Substitutions in an antibody Fv directed at a Cuscuta pectinesterase inhibitor domain-containing protein

The target was a pectinesterase inhibitor domain-containing protein from Cuscuta: MMIIFILFVASDPPLLVHSEKIIHPVLRGKKSTDNDGMGGDGGGNASLKKICEATEDAKLCVSTIFPLLKRRGGATTVQAVLEAGINASYELAKVGNAMAKKLAMGPTGGSEVKDCQGSFDDALYNINQTIEALKSQDVGTMNSMLSAVVSDMSDCDSSLAGNGSPLTNIGDKLANVTSICLGIVSQMEG

The starting Fv, numbered sequentially along each chain, was: VH: EVQLQQSGAELVRAGSSVKMSCKASGYTFTDYPMNWVKQRPGQGLEWIGYILPYNGRAKYNEKFKGKTTLTVDKSSSTAYMQLRSLTSEDSAVYFCARFSFSSKPEARSYWGQGTTLTVSS VL: DISMTQGTSSLSARLGDRVTISCRASQDIYNALNWYQQKPDGTVSLLIYYSSRLQSGVPSRFSGSGSGTDYSLTISTLEQEDIATYFCQQGLGMRYTFGGGTKLEIK

Structure prediction before any mutation:
Amino acid sequence: MMIIFILFVASDPPLLVHSEKIIHPVLRGKKSTDNDGMGGDGGGNASLKKICEATEDAKLCVSTIFPLLKRRGGATTVQAVLEAGINASYELAKVGNAMAKKLAMGPTGGSEVKDCQGSFDDALYNINQTIEALKSQDVGTMNSMLSAVVSDMSDCDSSLAGNGSPLTNIGDKLANVTSICLGIVSQMEG
Amino acid sequence: EVQLQQSGAELVRAGSSVKMSCKASGYTFTDYPMNWVKQRPGQGLEWIGYILPYNGRAKYNEKFKGKTTLTVDKSSSTAYMQLRSLTSEDSAVYFCARFSFSSKPEARSYWGQGTTLTVSS
Amino acid sequence: DISMTQGTSSLSARLGDRVTISCRASQDIYNALNWYQQKPDGTVSLLIYYSSRLQSGVPSRFSGSGSGTDYSLTISTLEQEDIATYFCQQGLGMRYTFGGGTKLEIK
Repeated sequence: MMIIFILFVASDPPLLVHSEKIIHPVLRGKKSTDNDGMGGDGGGNASLKKICEATEDAKLCVSTIFPLLKRRGGATTVQAVLEAGINASYELAKVGNAMAKKLAMGPTGGSEVKDCQGSFDDALYNINQTIEALKSQDVGTMNSMLSAVVSDMSDCDSSLAGNGSPLTNIGDKLANVTSICLGIVSQMEG
Repeated sequence: EVQLQQSGAELVRAGSSVKMSCKASGYTFTDYPMNWVKQRPGQGLEWIGYILPYNGRAKYNEKFKGKTTLTVDKSSSTAYMQLRSLTSEDSAVYFCARFSFSSKPEARSYWGQGTTLTVSS
Repeated sequence: DISMTQGTSSLSARLGDRVTISCRASQDIYNALNWYQQKPDGTVSLLIYYSSRLQSGVPSRFSGSGSGTDYSLTISTLEQEDIATYFCQQGLGMRYTFGGGTKLEIK
């Protein structure tokens, strides 16, 4: 218990700054962006707002996906929105994996951090399987693998056992964005 | 043709350990998780866990952590399950299985024939 | 974990009856649901995959339906060979759980 608390202090709050560098433009919108509804507020993409309304967190959905759709161009379809969401999940998993590797090599690199690194490795694998399933329109595989990513992050949280790690923050963000993707997959056939 | 061939029935003493096997054929063993399932007499099915043969990483149902260890031998396409500290509660039929939840018709789930474990006191 | 509840553990019906077995998930499982038949000899066979899709070689009297949290297996015309125990399984997140099973008997 005391060692765990010391690890939180020593594990370096600036790791959130590193996560922020990669996630910042997109996931800061998760906090109800101060410029508000991201893209959707300024009369942005009405199709995106409609698709996002059927997800668990419409505001996070819009703030995460809108910048990615702008870069892509073209029509805002359920598939385009889903591709953007899966890509955002993949980037979060890469950030989390890199963070876990760094922590595992440092003074706080106990078995719990190494187990959580394994969970991020599993998440990367599962997101790659989702990308392949999207190419073949395999909705069943997409649902199963995206849900496995959410479970992977729950496994990481359990391994950390409330130690207050920055990995928990990135894991929660990944789980939230992934859950949004599940809501979009449900719209693929209808 | 995909086949999962399990080892024969086991009669073991309480307090000991047992290791049973599941030999896979008809597909690329390393491409799919291998699952294990417990069924007590007259009761339902309980998922124990799975193992990924390509890297040996296993995931367990919380109920079975500490009771079970899953391993693979890639060269023989065989998955193993070890149960430790056996009690009468462990007397059951144990299945290996390859599950699929794909929406495509070519994806299938396959079950082994089951291994009966009887734990004597 | 996602719990799966089958409505009854035992069901008696006559030959030719229409039989429906229910399965409820504790949360949305996005059609990640399989139905299995376990014969008295212990053999387990897949009947329905992805909630409603009939496995090859399975008689057309079997059908699956449902979405979200509520799913059903229907046997349109019960036959003697359908004496078995029927299980649902959810596969979301690769953390599988099974319904408690419904033993089907001919009365």

All structures and binding effects were computed, so experiments might show otherwise.

1. Relative to the starting design, which was the initial baseline, light-chain G93T and M94K made the predicted interaction neither stronger nor weaker. Gly93 had grazed target Ser144, Ser147, Ala148 and Ser151, whereas threonine kept no lasting contact. Met94 had rested against target Met145, while lysine lay against Ala148 and hydrogen-bonded to Asn126. Gains and losses may have cancelled, and neither substitution was kept.

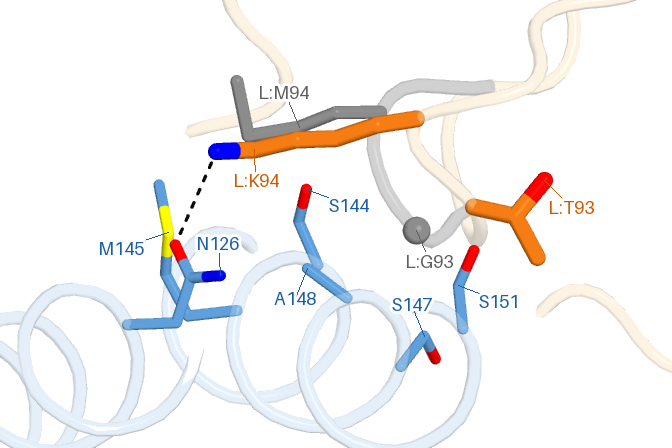
Light-chain G93T and M94K, with old side chains in gray, new ones in orange and target residues, including Asn126, Met145 and Ala148, in blue. The close-ups each come from a single predicted structure, whose polar contacts are dashed; a bond that most other predictions lack is treated as absent in the text.

2. The modelled interface after light-chain M94Y was plausibly as stable as before. Tyrosine preserved the packing of methionine against target Met145 and extended it to Ala148. The site apparently accommodated an aromatic ring without profiting from it, and Met94 was retained.

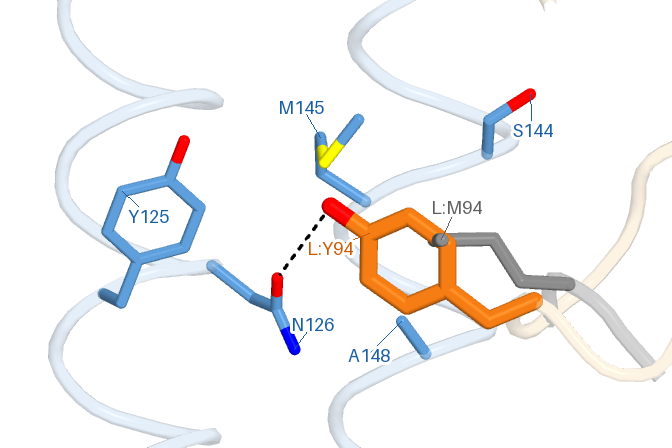
Light-chain M94Y with target Tyr125, Asn126, Met145 and Ala148.

3. For the mutant combining heavy-chain R57G and S103G, predicted binding was far weaker than that of the baseline. Arg57 had lain against target Gly118 and formed a salt bridge with Asp122. Ser103 had hydrogen-bonded to target Asp138 and the backbone of Val139 and Gly140. The mutant could not be placed reliably and was discarded. Lost side-chain contacts and looser loops were both plausible causes, but neither substitution was tested alone.

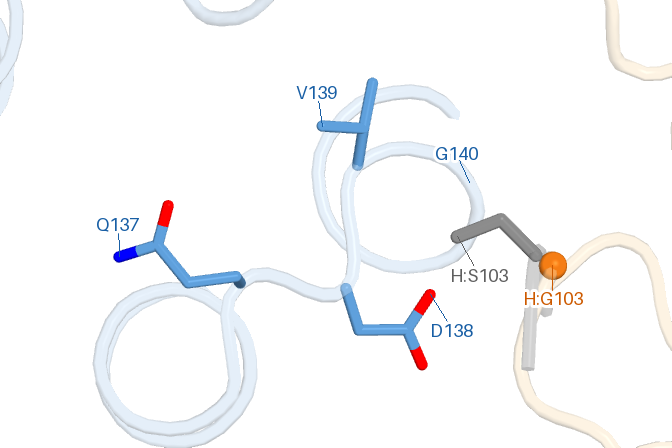
Heavy-chain S103G, superimposed on the baseline pose, with target Gln137, Asp138, Val139 and Gly140.

4. Examined computationally, heavy-chain K104N with light-chain G91L appeared to be a large setback. Lys104 had rested on target Asp138, the backbone of Gly91 had hydrogen-bonded to target Ser144, and the mutant yielded no dependable complex. Asparagine removed a positive charge beside an acid, and leucine may have crowded a close backbone approach. Their effects could not be separated, and both were dropped.

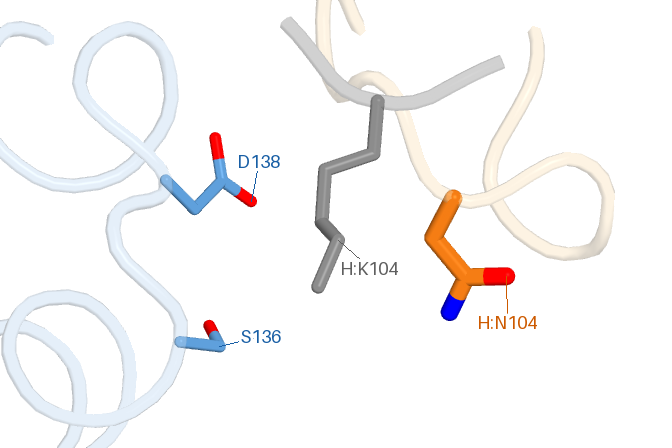
Heavy-chain K104N, superimposed on the baseline pose, with target Ser136 and Asp138.

5. Compared with the baseline, light-chain Y50L weakened the predicted interaction. The tyrosine in CDR-L2 had lain against target Gly140, which leucine scarcely reached. Glycine leaves the helix backbone exposed, and a branched, wholly nonpolar side chain may have suited that surface poorly. Tyr50 stayed.

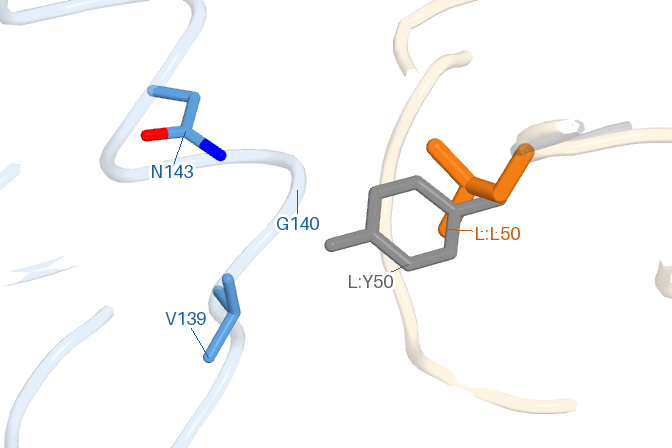
Light-chain Y50L with target Val139, Gly140 and Asn143.

6. The interface after light-chain G93S was predicted to be less stable. Glycine had skimmed the target helix from Ser144 to Ser151, whereas serine brushed only Ser147 and the Fv shifted. Light-chain Tyr30 gained packing against target Ser186 and light-chain Leu92 a backbone hydrogen bond to Ser147, but light-chain Met94 left Met145. Size alone was an incomplete explanation, since threonine had been tolerated here alongside M94K. The substitution was rejected.

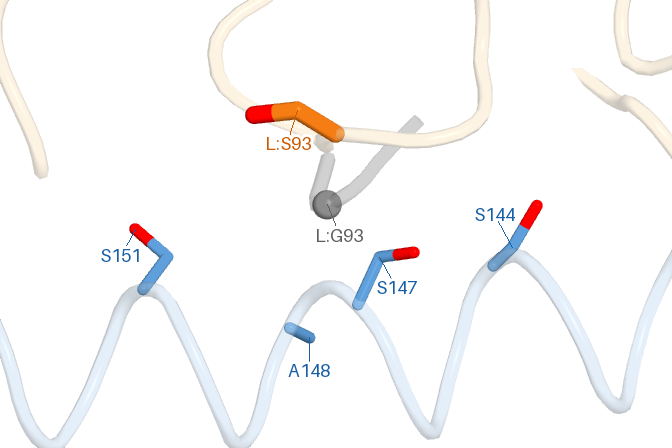
Light-chain G93S with target Ser144, Ser147, Ala148 and Ser151.

7. The mutant carrying heavy-chain S102N and light-chain Y50L was expected to bind far more weakly than the baseline. Ser102 had hydrogen-bonded to target Asp138 and Tyr50 had covered target Gly140, but no trustworthy binding mode emerged for the mutant. Because Y50L alone had cost less, the longer asparagine probably added to the damage, perhaps by fitting poorly beside Asp138. Neither was adopted.

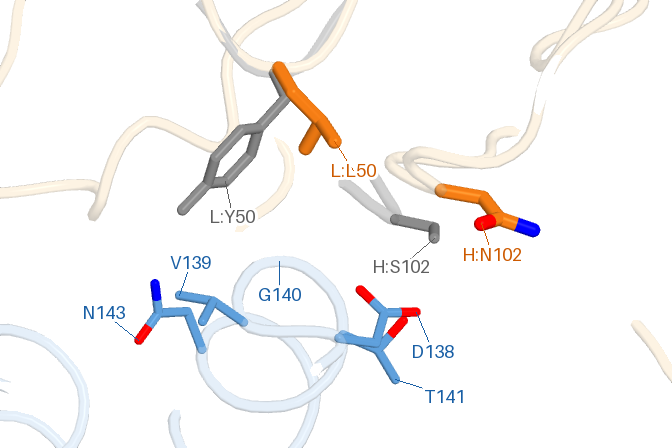
Heavy-chain S102N and light-chain Y50L, superimposed on the baseline pose, with target Asp138, Gly140 and their neighbors.

8. Evaluated in silico, light-chain Y50N appeared to make little difference. Like leucine, asparagine only grazed target Gly140, so lost ring packing could not by itself explain the Y50L result. A polar group, which tyrosine and asparagine share, may have mattered more. The baseline was unchanged.

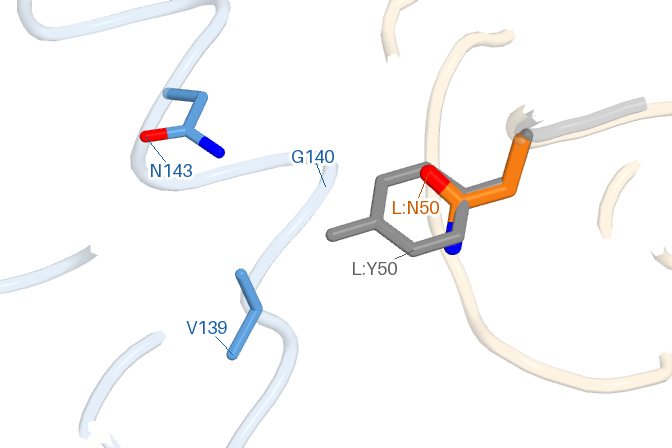
Light-chain Y50N with target Val139, Gly140 and Asn143.

9. Relative to the baseline, heavy-chain S102F with light-chain Y30F made the computed interaction much weaker. Ser102 had hydrogen-bonded to target Asp138, and Tyr30 had made a backbone hydrogen bond with target Asn143. The mutant had no credible placement and was set aside. A bulky nonpolar ring beside Asp138 was a plausible cause, consistent with the mutant containing S102N, although neither change at position 102 was isolated.

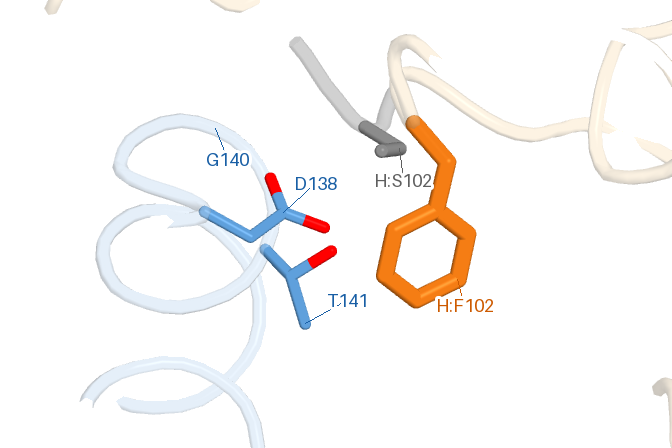
Heavy-chain S102F, superimposed on the baseline pose, with target Asp138, Gly140 and Thr141.

10. The modelled interface after heavy-chain P105D was plausibly more stable. Neither proline nor aspartate at this CDR-H3 position touched the target consistently, so the contacts did not explain the gain. Releasing the backbone constraint of proline may have helped the adjacent residues settle around target Asp138. The mutant became the baseline.

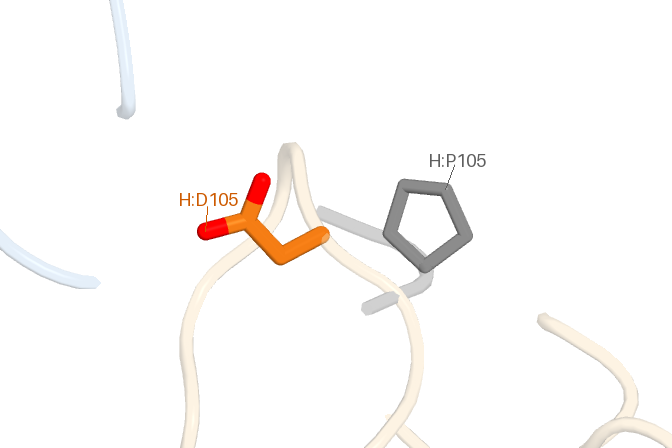
Heavy-chain P105D, with no target residue near enough to be drawn.

11. For the heavy-chain F101Y mutant, predicted binding was far weaker than that of the new baseline. Both rings made only glancing contact with target Gly140 and Thr141. The Fv shifted, however, giving heavy-chain Asp31 a backbone hydrogen bond to target Tyr125 and bringing light-chain Met94 against target Ala148. These contacts did not account for the loss, though the added hydroxyl may have been hard to accommodate. The substitution was not kept.

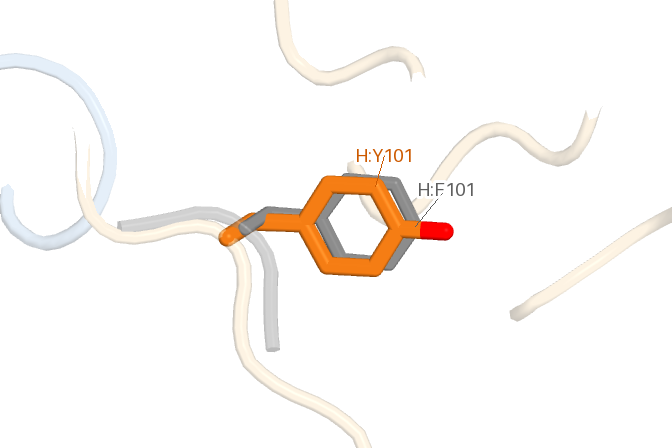
Heavy-chain F101Y, with no target residue within drawing distance.

12. Assessed computationally, heavy-chain L52R appeared to improve binding. Leucine in CDR-H2 had hardly reached target Tyr125, whereas arginine lay against that ring, hydrogen-bonded to Asn126 and formed a salt bridge with Asp122. A long cationic side chain seemed well matched to this aromatic and acidic patch. In the light chain, Gly93 exchanged its backbone hydrogen bond with target Ser144 for one with Ser147, and Met94 gained packing against target Ala148. L52R joined P105D in the baseline.

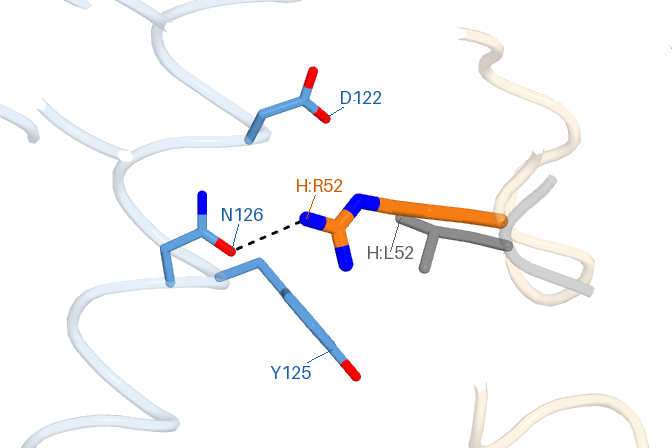
Heavy-chain L52R with target Asp122, Tyr125 and Asn126.

13. Against this baseline, light-chain A32N weakened the predicted interaction. Alanine had made no persistent contact, while asparagine pressed against target Gly140 in a shifted complex. Heavy-chain Pro33 and Phe101 gained packing against target Tyr125 and Thr141, respectively, and heavy-chain Arg108 formed a salt bridge with Asp138. Heavy-chain Ser102 and Ser103, however, lost their hydrogen bonds to that aspartate, which apparently outweighed the gains. Ala32 was retained.

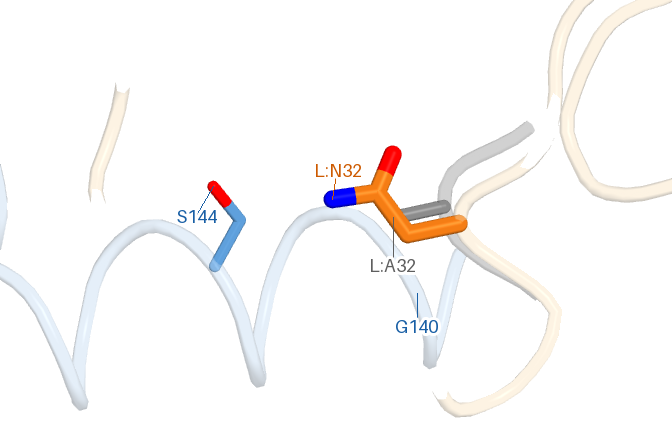
Light-chain A32N, with the baseline Fv superimposed on the mutant pose, beside target Gly140 and Ser144.

14. The interface after heavy-chain K59L was predicted to be far less stable. Lysine had formed salt bridges with target Asp122, Asp152 and Asp155. The mutant bound in a different arrangement, with leucine merely brushing target Ala54, Thr55 and Glu56. A positive charge within the acidic cluster therefore seemed to anchor the Fv, and Lys59 stayed.

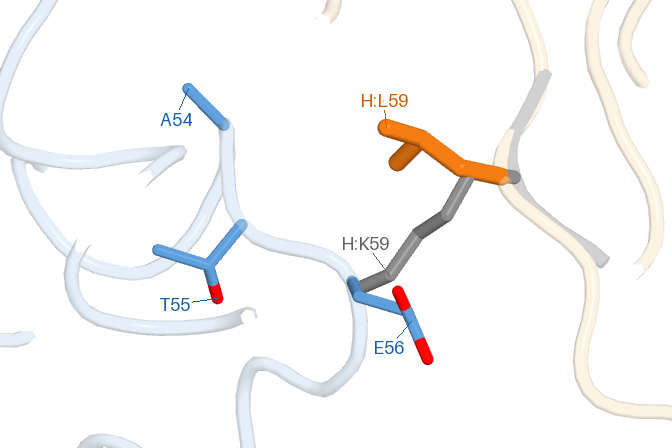
Heavy-chain K59L, with the baseline Fv superimposed on the mutant pose, beside target Ala54, Thr55 and Glu56.

15. The mutant combining heavy-chain F101P and light-chain Y30R was expected to bind more strongly than the baseline. Where phenylalanine had grazed target Gly140 and Thr141, the compact proline sat against Thr141 and Ser144. Tyr30 had only skimmed target Asn143 in this baseline, whereas arginine lay along Asn143 and Leu182 and hydrogen-bonded to Asn143, Ser186 and the Leu182 backbone. Light-chain Gly93 and Met94 gained backbone hydrogen bonds to target Ser144 while giving up the Ser147 bond and Ala148 packing, respectively, and heavy-chain Arg52 lost its salt bridge with Asp122. Closer packing by proline and the long polar reach of arginine could each have contributed, and both were kept.

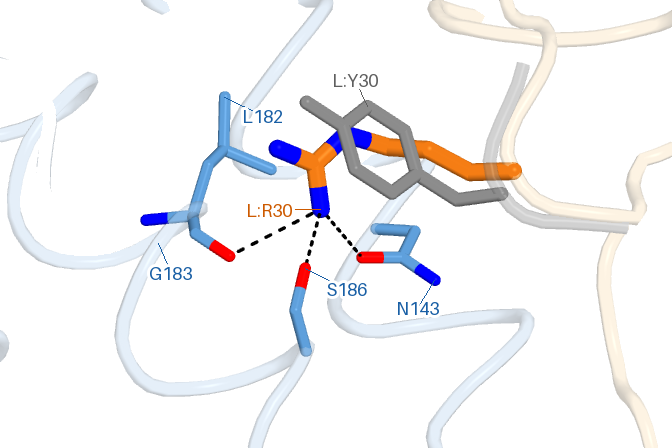
Light-chain Y30R with target Asn143, Leu182, Gly183 and Ser186.

The best design carried heavy-chain L52R, F101P and P105D with light-chain Y30R. Its interface was modelled with confidence, and it was predicted to bind far better than the starting Fv.

Its sequence was: VH: EVQLQQSGAELVRAGSSVKMSCKASGYTFTDYPMNWVKQRPGQGLEWIGYIRPYNGRAKYNEKFKGKTTLTVDKSSSTAYMQLRSLTSEDSAVYFCARFSPSSKDEARSYWGQGTTLTVSS VL: DISMTQGTSSLSARLGDRVTISCRASQDIRNALNWYQQKPDGTVSLLIYYSSRLQSGVPSRFSGSGSGTDYSLTISTLEQEDIATYFCQQGLGMRYTFGGGTKLEIK

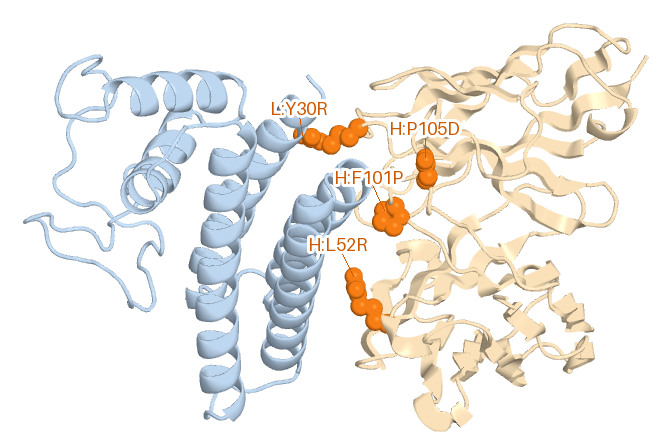
The final complex, with the target in pale blue, the Fv in pale orange and side chains differing from the start as orange spheres.

Overall, the predictions favored long, positively charged side chains in CDR-H2. Heavy-chain Lys59 engaged target Asp122, Asp152 and Asp155, supported by heavy-chain Arg57 at Asp122 and Arg52 at Tyr125 and Asn126. Around target Asp138 they favored small hydrogen-bonding residues, heavy-chain Ser102 and Ser103, with Lys104 alongside and aspartate preferred to proline at position 105. Heavy-chain Pro101, against target Thr141 and Ser144, and light-chain Arg30, reaching target Asn143 and Ser186, were favored as a pair. The CDR-L3 backbone held target Ser144 through light-chain Gly91, Gly93 and Met94, although the side chain at 94 could vary, and light-chain position 50 accepted tyrosine or asparagine.

The predictions disfavored leucine at heavy-chain 59 or light-chain 50, and the small enlargements that shifted the Fv, namely heavy-chain F101Y and light-chain G93S and A32N. Every double mutant that altered heavy-chain Ser102, Ser103 or Lys104 also fared badly. New contacts accompanied better predicted binding only where the Lys59 salt bridges and the hydrogen bonds around target Asp138 survived.